# Mutations in a minibinder against a Phytohabitans FeS cluster biogenesis protein

The target was the FeS cluster biogenesis domain-containing protein from Phytohabitans.

Target sequence (possibly a single domain): MVTLTDNAIGLIRRLTARPGVPDQAGLRIATGSGAGALTVGVVSGPLDGDHIVDSSGARVFLDAAAVRALDDKSLDAALQDGTVTFTVTDRPA

Starting minibinder: SPSNLGYNYPPQGLFFRDKKKGTWKGKLLFTPVPANASEEERKEARKKLKKKMKKLKKKMEKKYAAQ

The predicted pose of the binder on its target:
């Protein structure tokens, strides 16, 4: 299972807590159409069969491939030049 | 500024595997619109976001697939 850093929790909450956004909105990470890529996006809720990570109201939805790709990893996030960047690294033991 | 997230919903992006570092790197893109944006303005922002996503995918595939 992927874990979120405090930075990622705060940023994901900010991305998904906007006016007119459903209460179950979250960040969805899923299989992309490109070789070795995953998509990421803010969505109104999980799809059927998504794995759900909820850390203090930061919701992340993952399809089966994303669950395996990010298993036992740490997701970090930061804002740089008006762009959100994510880094996934091995989780500390 | 990170605190001024005047983007249109929904933001989208990609993760790519950095095989040399054994990590994933991702970027989330958004195209800001005013809160009172018309449906036409929102549709145009979505088209711009889709184009930016296509460019991001091509750029990141070149950078990380060559590893």
């Amino acid at each position: 299972m992927v874990t979120l850093t405090d930075n990622a929790i705060g940023l994901i909450r900010r991305l998904t807590a906007r006016p007119g956004v459903p209460d179950q909105a979250g960040l969805r990470i899923a299989t992309g159409s490109g070789a070795g890529a995953l998509t990421v996006g803010v969505v109104s809720g999980p799809l059927d069969g998504d794995h759900i990570v909820d850390s203090s109201g930061a919701r992340v939805f993952l399809d089966a491939a994303a669950v395996r790709a990010l298993d036992d990893k740490s997701l970090d996030a930061a804002l740089q030049d008006g762009t959100v960047t994510f880094t996934v690294t091995d989780r500390p033991a | 500024s990170p605190s001024n997230l005047g983007y249109n919903y929904p933001p989208q992006g990609l993760f790519f595997r950095d095989k040399k570092k054994g990590t994933w790197k991702g970027k989330l893109l958004f195209t800001p619109v005013p809160a009172n944006a018309s449906e036409e303005e929102r549709k145009e922002a979505r088209k711009k976001l889709k184009k930016k996503m296509k460019k991001l995918k091509k750029k990141m595939e070149k950078k990380y697939a060559a590893q």

All structures and effects on binding described here were computed rather than measured, and are at best plausible estimates.

## Q12N/L28V

The binder's Gln12, on its first strand, grazed target Val40 and Gly41. Leu28, on its second strand, lay against target Leu15, Val40, Val84 and Phe86, and its backbone hydrogen-bonded to that of Val84. The mutant with asparagine and valine at these positions ranked lower than the start, which remained the working design. It could not be placed reliably on the target. Valine may have fitted the hydrophobic patch poorly, although either mutation could have been responsible.

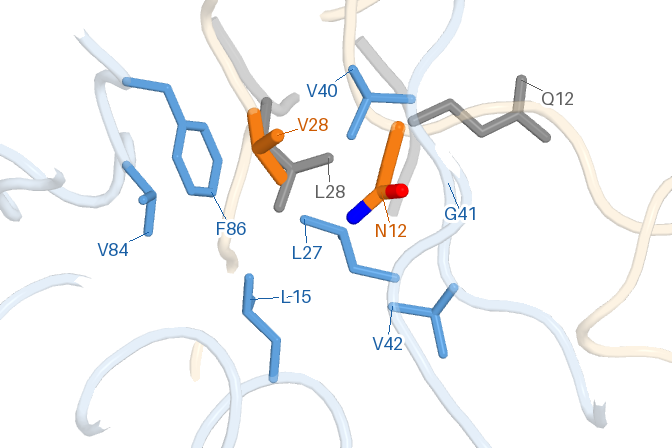
L28V and Q12N near target Leu15, Val40, Val84 and Phe86, with old side chains gray, new ones orange and target residues blue. Each close-up shows one of several predicted models, with close polar atoms joined by dashes; the text counts only contacts that most of the models share.

## Y7F

Binder Tyr7, in the N-terminal loop, rested against target Arg18. Removing its hydroxyl was predicted to be tolerated, without gain, so tyrosine stayed. Phe7 touched target Leu15 as well as Arg18, but the backbone hydrogen bond between binder Leu5 and target Arg18 disappeared. These changes may have offset each other.

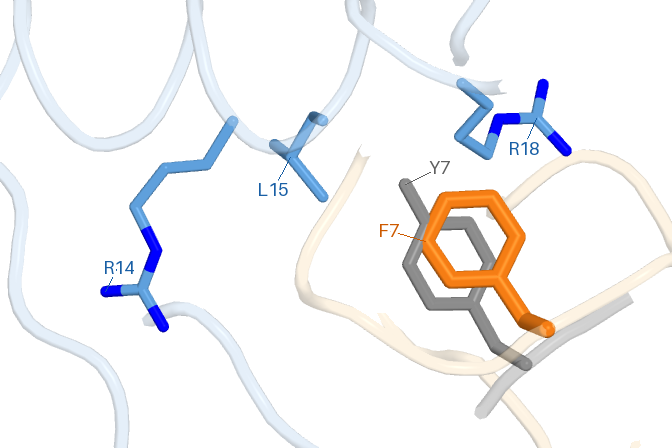
Y7F beside target Arg14, Leu15 and Arg18.

## G13L/G26K

Leucine and lysine replaced a glycine in each binder strand. Gly13 had paired, backbone to backbone, with target Val40, and Gly26 with target Phe86. The mutant ranked far lower and was discarded. No dependable binding mode emerged. Glycine has no side chain, so these positions may have lain too close to the target to accept large ones.

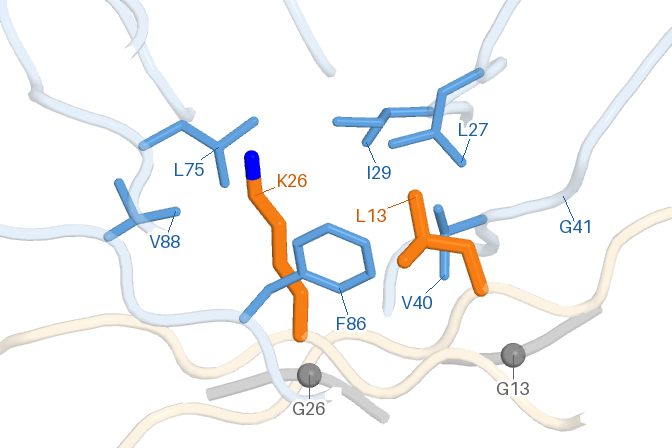
G26K and G13L laid onto the earlier pose, near target Ile29, Val40, Leu75 and Phe86.

## F16H/L28F

In the binder's strands, Phe16 contacted target Ala37, while Leu28 occupied the patch around target Val40 and Phe86. Changing them to histidine and phenylalanine was predicted to be damaging, and neither was kept. The arrangement of the complex became uncertain. Both a smaller and a larger residue at position 28 had now accompanied a loss, suggesting a site shaped for leucine, though neither was tested alone.

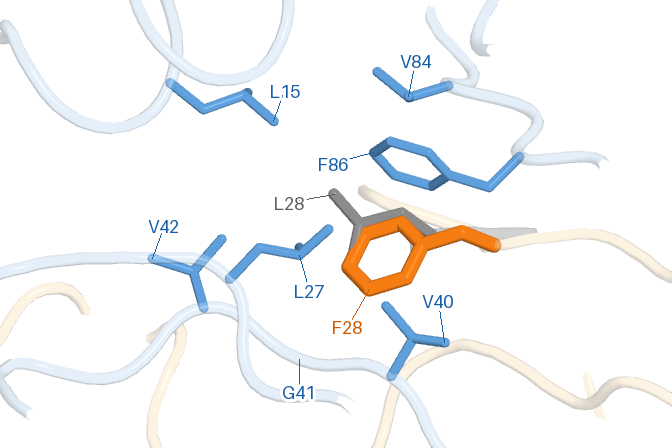
L28F among target Leu15, Leu27, Val40, Val84 and Phe86.

## Y9F/G26M

Binder Tyr9, a loop residue with no persistent target contact, became phenylalanine, and Gly26, the backbone partner of target Phe86, became methionine. This mutant underperformed in silico and was dropped. Its position on the target was unresolved. Because methionine is uncharged, crowding at position 26 would explain this and the lysine result better than charge would.

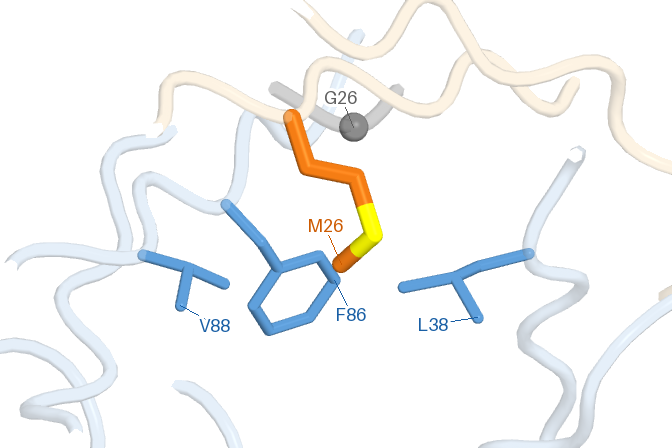
G26M near target Leu38, Phe86 and Val88.

## L14Y/G26Y/K27H

Ring-bearing side chains replaced three binder strand residues: Leu14, which touched target Thr39; Gly26, paired with target Phe86; and Lys27, which touched target Thr83. The mutant ranked lower, leaving the working design unchanged. The prediction gave no trustworthy interface. Bulk at position 26 was again a plausible cause, but the other mutations may have contributed.

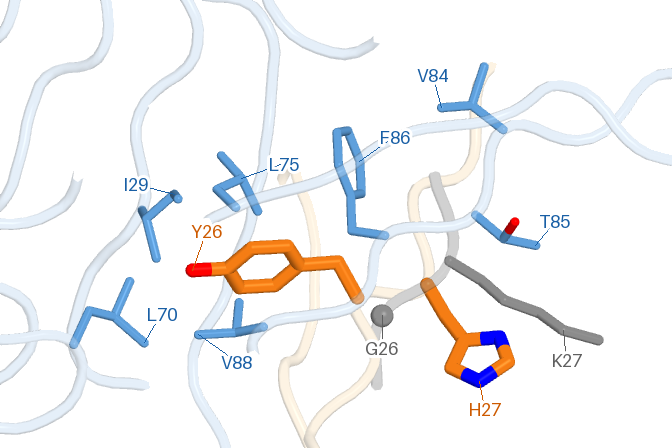
G26Y and K27H laid onto the earlier pose, near target Leu70, Thr85, Phe86 and Val88.

## Q12Y/G13Y

Tyrosines replaced binder Gln12, which brushed target Val40 and Gly41, and Gly13, whose backbone bonded to target Val40. The pair was predicted to weaken binding and was not retained. The mutant had no well-defined placement. As with leucine, a large side chain at position 13 may have obstructed strand pairing.

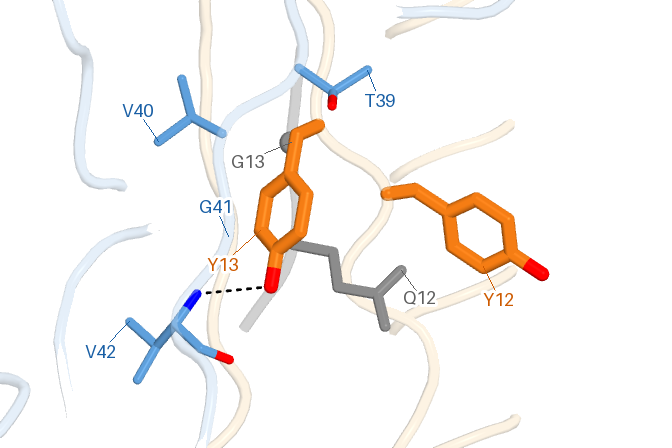
G13Y and Q12Y along target Thr39, Val40, Gly41 and Val42.

## F30Y

Binder Phe30, in the loop after the second strand, lay against target Gly82. Adding a hydroxyl left the ranking essentially unchanged, and the mutation was not adopted. Tyr30 still met Gly82, while hydrogen bonds from binder Leu5 to target Arg18 and from binder Lys57 to target Ser33 were lost. The hydroxyl apparently found no useful partner.

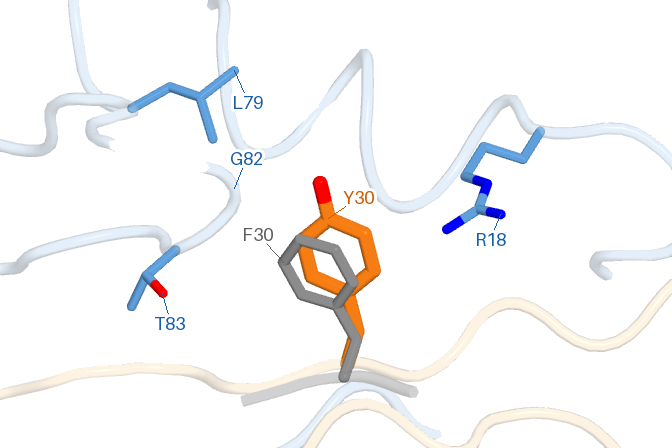
F30Y near target Arg18, Leu79, Gly82 and Thr83.

## L5Y

Tyrosine replaced binder Leu5, the loop residue joined to target Arg18 by a backbone hydrogen bond. The mutant ranked level with the working design, which kept its leucine. Tyr5 made no lasting target contact, although binder Phe30 now reached target Val84. The bond to Arg18 therefore seemed dispensable.

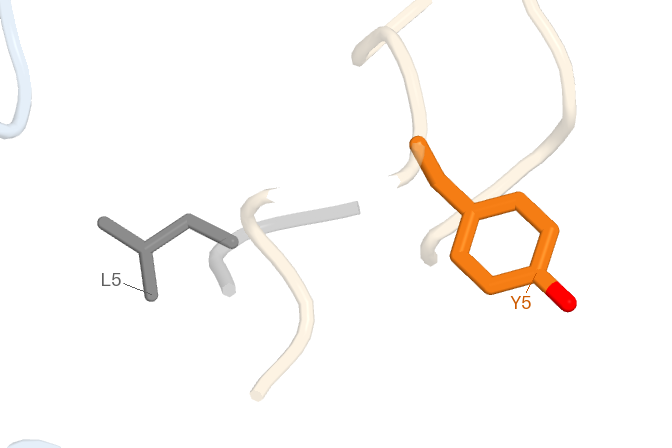
L5Y with the old binder laid onto the new pose and no target residue close enough to be drawn.

## F30L

Binder Phe30, whose ring met the target loop at Gly82, was changed to leucine. This mutant ranked higher and became the working design. Leu30 retained Gly82 and added target Val84, while binder Leu5 lost its bond to target Arg18. A compact, branched side chain probably fitted beside the valine better than either aromatic ring had.

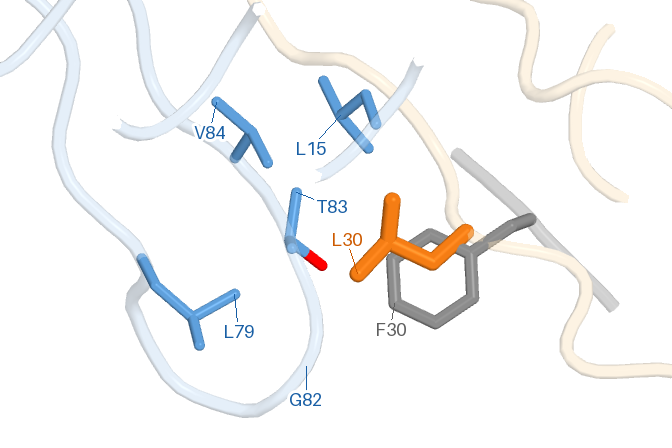
F30L near target Leu79, Gly82 and Val84.

## K27R

On the binder's second strand, Lys27 leaned on target Thr83. Arginine was predicted to be tolerated but offered no advantage, so lysine remained. Arg27 touched the same threonine, suggesting that either long, positively charged side chain could serve.

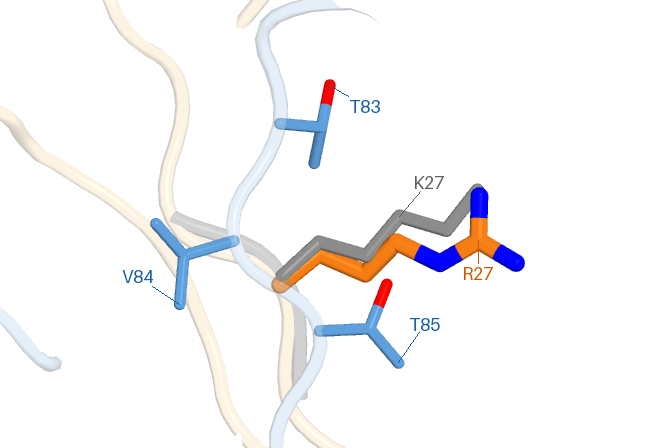
K27R beside target Thr83, Val84 and Thr85.

## Y7F in the F30L background

In the working design, binder Tyr7 now only skimmed target Pro19. Its replacement by phenylalanine again ranked about the same and was not carried forward. Phe7 lay against target Leu15 and Arg18 and made a backbone hydrogen bond to the latter. The added contacts did not explain the neutral result.

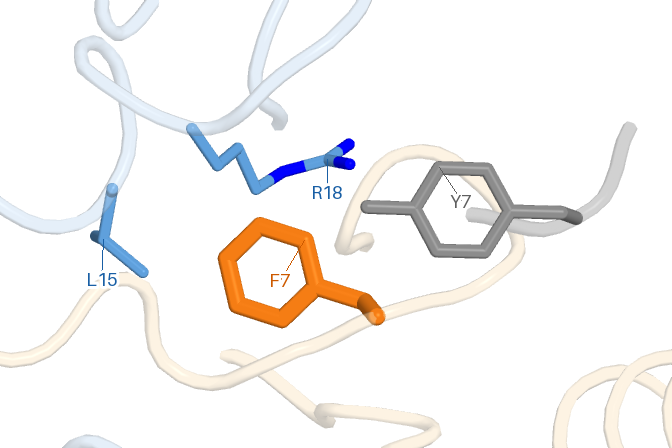
Y7F near target Leu15 and Arg18, with the old binder laid onto the new pose.

## F15L/T31V

Binder Phe15, on the first strand, sat among target Ile29, Leu38, Val40, Leu75, Phe86 and Val88 and paired with the backbone of Leu38. Binder Thr31, in a loop, had no regular target contact. With leucine and valine in their places, the mutant outperformed the working design in silico, and both mutations were kept.

Binder Leu15 preserved the backbone pairing and contacted target Leu38, Leu70 and Val88, whereas Val31 stayed off the interface. Binder Arg17 gained a backbone hydrogen bond with target Gly36, and binder Leu28 reached target Leu27. Contacts of binder Trp24 with target Gly36 and binder Leu30 with target Val84 were lost. The smaller residue at position 15 may have let the strands settle more comfortably, but its effect was not separated from that of T31V.

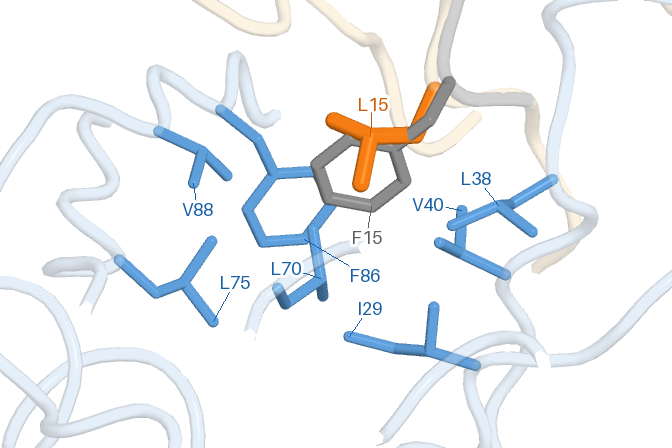
F15L among target Ile29, Leu38, Leu70, Phe86 and Val88.

## N4D/K57R/A65L

Asn4, in the binder's N-terminal loop, lightly touched target Gly20. In the binder's helix, Lys57 grazed target Ser33 and Ala65 had no consistent contact. Their conversion to aspartate, arginine and leucine was predicted to be advantageous, and the mutant became the working design.

Asp4 formed a salt bridge with target Arg14. Nearby, binder Leu5 settled against target Arg14 and Leu15, and binder Asn8 gained a backbone hydrogen bond to target Arg18, although binder Arg17 lost its bond with target Gly36. The helix made only glancing contacts: Arg57 with target Gly34 and Ala37, and Leu65 with target Ala35 and Gly36. Charge pairing plausibly anchored the loop to the target's helix, though no mutation was tested alone.

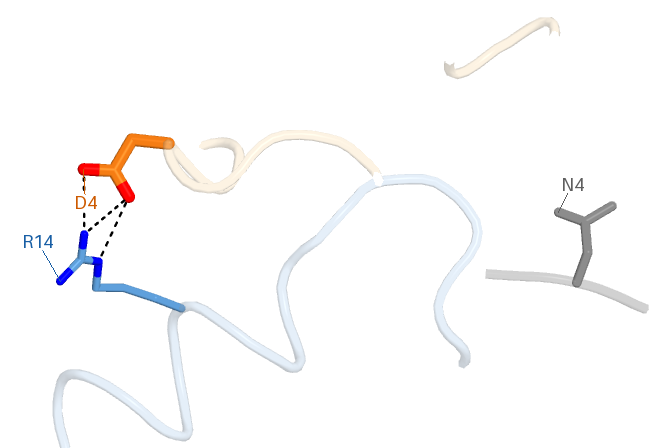
N4D and target Arg14, with the old binder laid onto the new pose.

## L15F/R57Q/L65F

Binder Leu15, in contact with target Leu38, Leu70 and Val88, reverted to phenylalanine. Arg57 and Leu65, at the fringe of the target loop around Ala35, became glutamine and phenylalanine. The mutant ranked far lower and was set aside. Phe15 again reached target Ile29, Val40, Leu75 and Phe86, Gln57 brushed target Ser33 and Gly34, and Phe65 rested on target Ala35. However, binder Phe16, Thr23 and Lys25 lost their respective contacts with target Gly36, Thr89 and Thr87. The ring at position 15 may have gained its contacts at the expense of the surrounding strands.

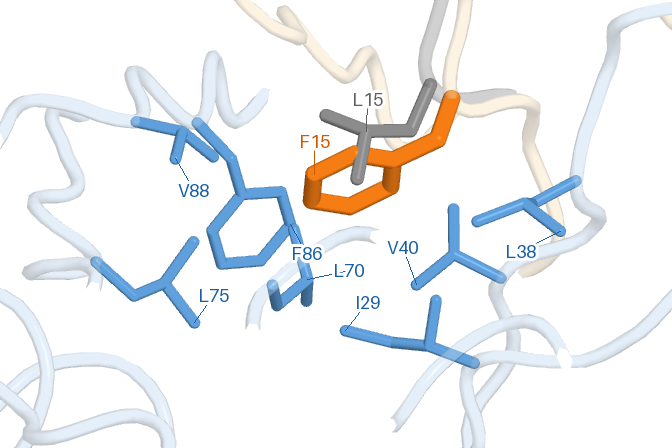
L15F among target Ile29, Leu38, Val40, Leu75 and Phe86.

## L14F/L15F/F16Y

These mutations altered consecutive residues of the binder's first strand. Leu14 had touched target Thr39, Leu15 the hydrophobic site around target Leu38, and Phe16 target Gly36 and Ala37. The combination was predicted to weaken binding greatly and was rejected.

Phe14 only grazed target Leu38 and Val40, Phe15 recovered its earlier contacts, and Tyr16 kept target Ala37 alone. Binder Tyr7 moved from target Pro19 to Arg18, and binder Leu30 gained a backbone bond with target Gly82, but binder Asn8 and Thr23 lost their links to target Arg18 and Thr89. The recurrence of L15F in a large loss supported a preference for leucine without proving it.

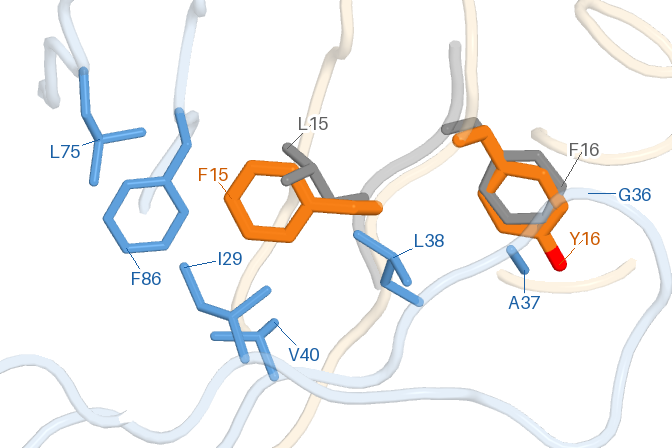
L15F and F16Y near target Gly36, Ala37, Leu38 and Phe86.

## D4Y/R57N

Tyrosine replaced binder Asp4, the salt-bridge partner of target Arg14, and asparagine replaced binder Arg57, which skimmed target Gly34 and Ala37. The mutant underperformed markedly in silico, and the working design stood. Neither new residue held a target contact. Binder Leu5, Tyr7 and Asn8 also lost their interactions with target Leu15, Pro19 and Arg18, although binder Arg17 regained its bond with target Gly36. Removing the negative charge probably loosened the loop, but a contribution from R57N could not be excluded.

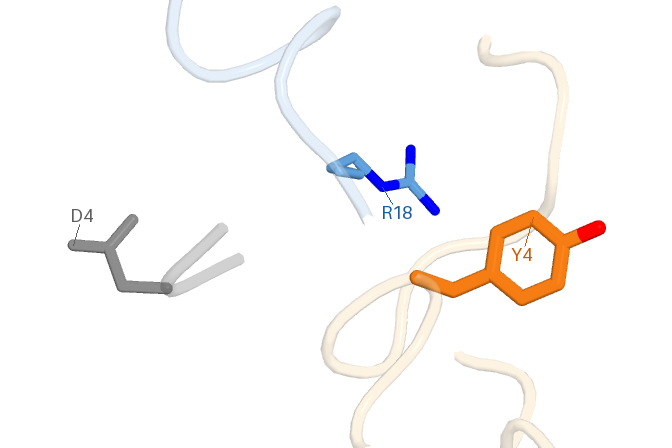
D4Y and target Arg18, with the old binder laid onto the new pose.

## L15N/L65F

Binder Leu15, lying against target Leu38, Leu70 and Val88, became asparagine, while Leu65, in slight contact with target Ala35 and Gly36, became phenylalanine. These mutations were predicted to be severely damaging and were not kept. The binder shifted on the target, neither new residue maintained a contact, and the N-terminal loop lost its salt bridge to target Arg14 and its links to Pro19 and Arg18. A polar amide is costly to bury among hydrocarbon side chains, so Asn15 was the likelier cause.

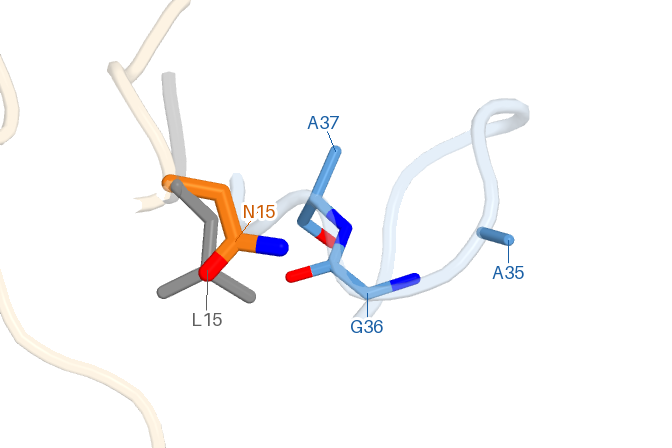
L15N near target Ala35, Gly36 and Ala37, with the old binder laid onto the new pose.

## N4D/F15L/F30L/T31V/K57R/A65L

The best design carried these six mutations. It ranked far higher than the start, and its interface was predicted with confidence.

Final sequence: SPSDLGYNYPPQGLLFRDKKKGTWKGKLLLVPVPANASEEERKEARKKLKKKMKKLRKKMEKKYLAQ

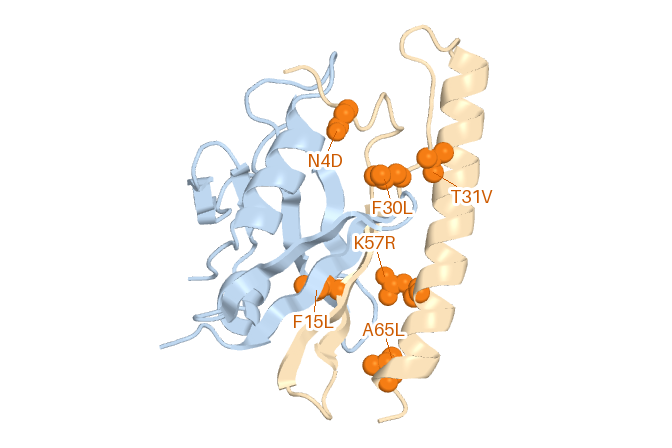
The final complex, with the target pale blue, the binder pale orange and side chains that differ from the start as orange spheres.

## What this target wants from a binder

The predictions favored two binder strands paired with the target's backbone. Binder Pro11, Gly13 and Leu15 bonded to target Val42, Val40 and Leu38, while binder Trp24, Gly26 and Leu28 bonded to target Val88, Phe86 and Val84. Hydrophobic side chains completed this core. Binder Leu15 and the unvaried Trp24 covered target Leu38, Leu70 and Val88, and binder Leu28 filled the patch around target Val40 and Phe86.

Fit appeared to matter more than size. Leucine was favored over aromatic residues at binder position 30 and, judging from combined mutations, at 15 and 28. At the edge of the interface, the best design placed an acidic residue at binder position 4 opposite target Arg14. Conservative changes at binder positions 7 and 27 made little difference.

The predictions argued against large side chains in place of binder Gly13 or Gly26, resizing Leu28, an aromatic or polar residue at position 15, and removing the charge at position 4. Each of these cautions was inferred from mutants that carried more than one change.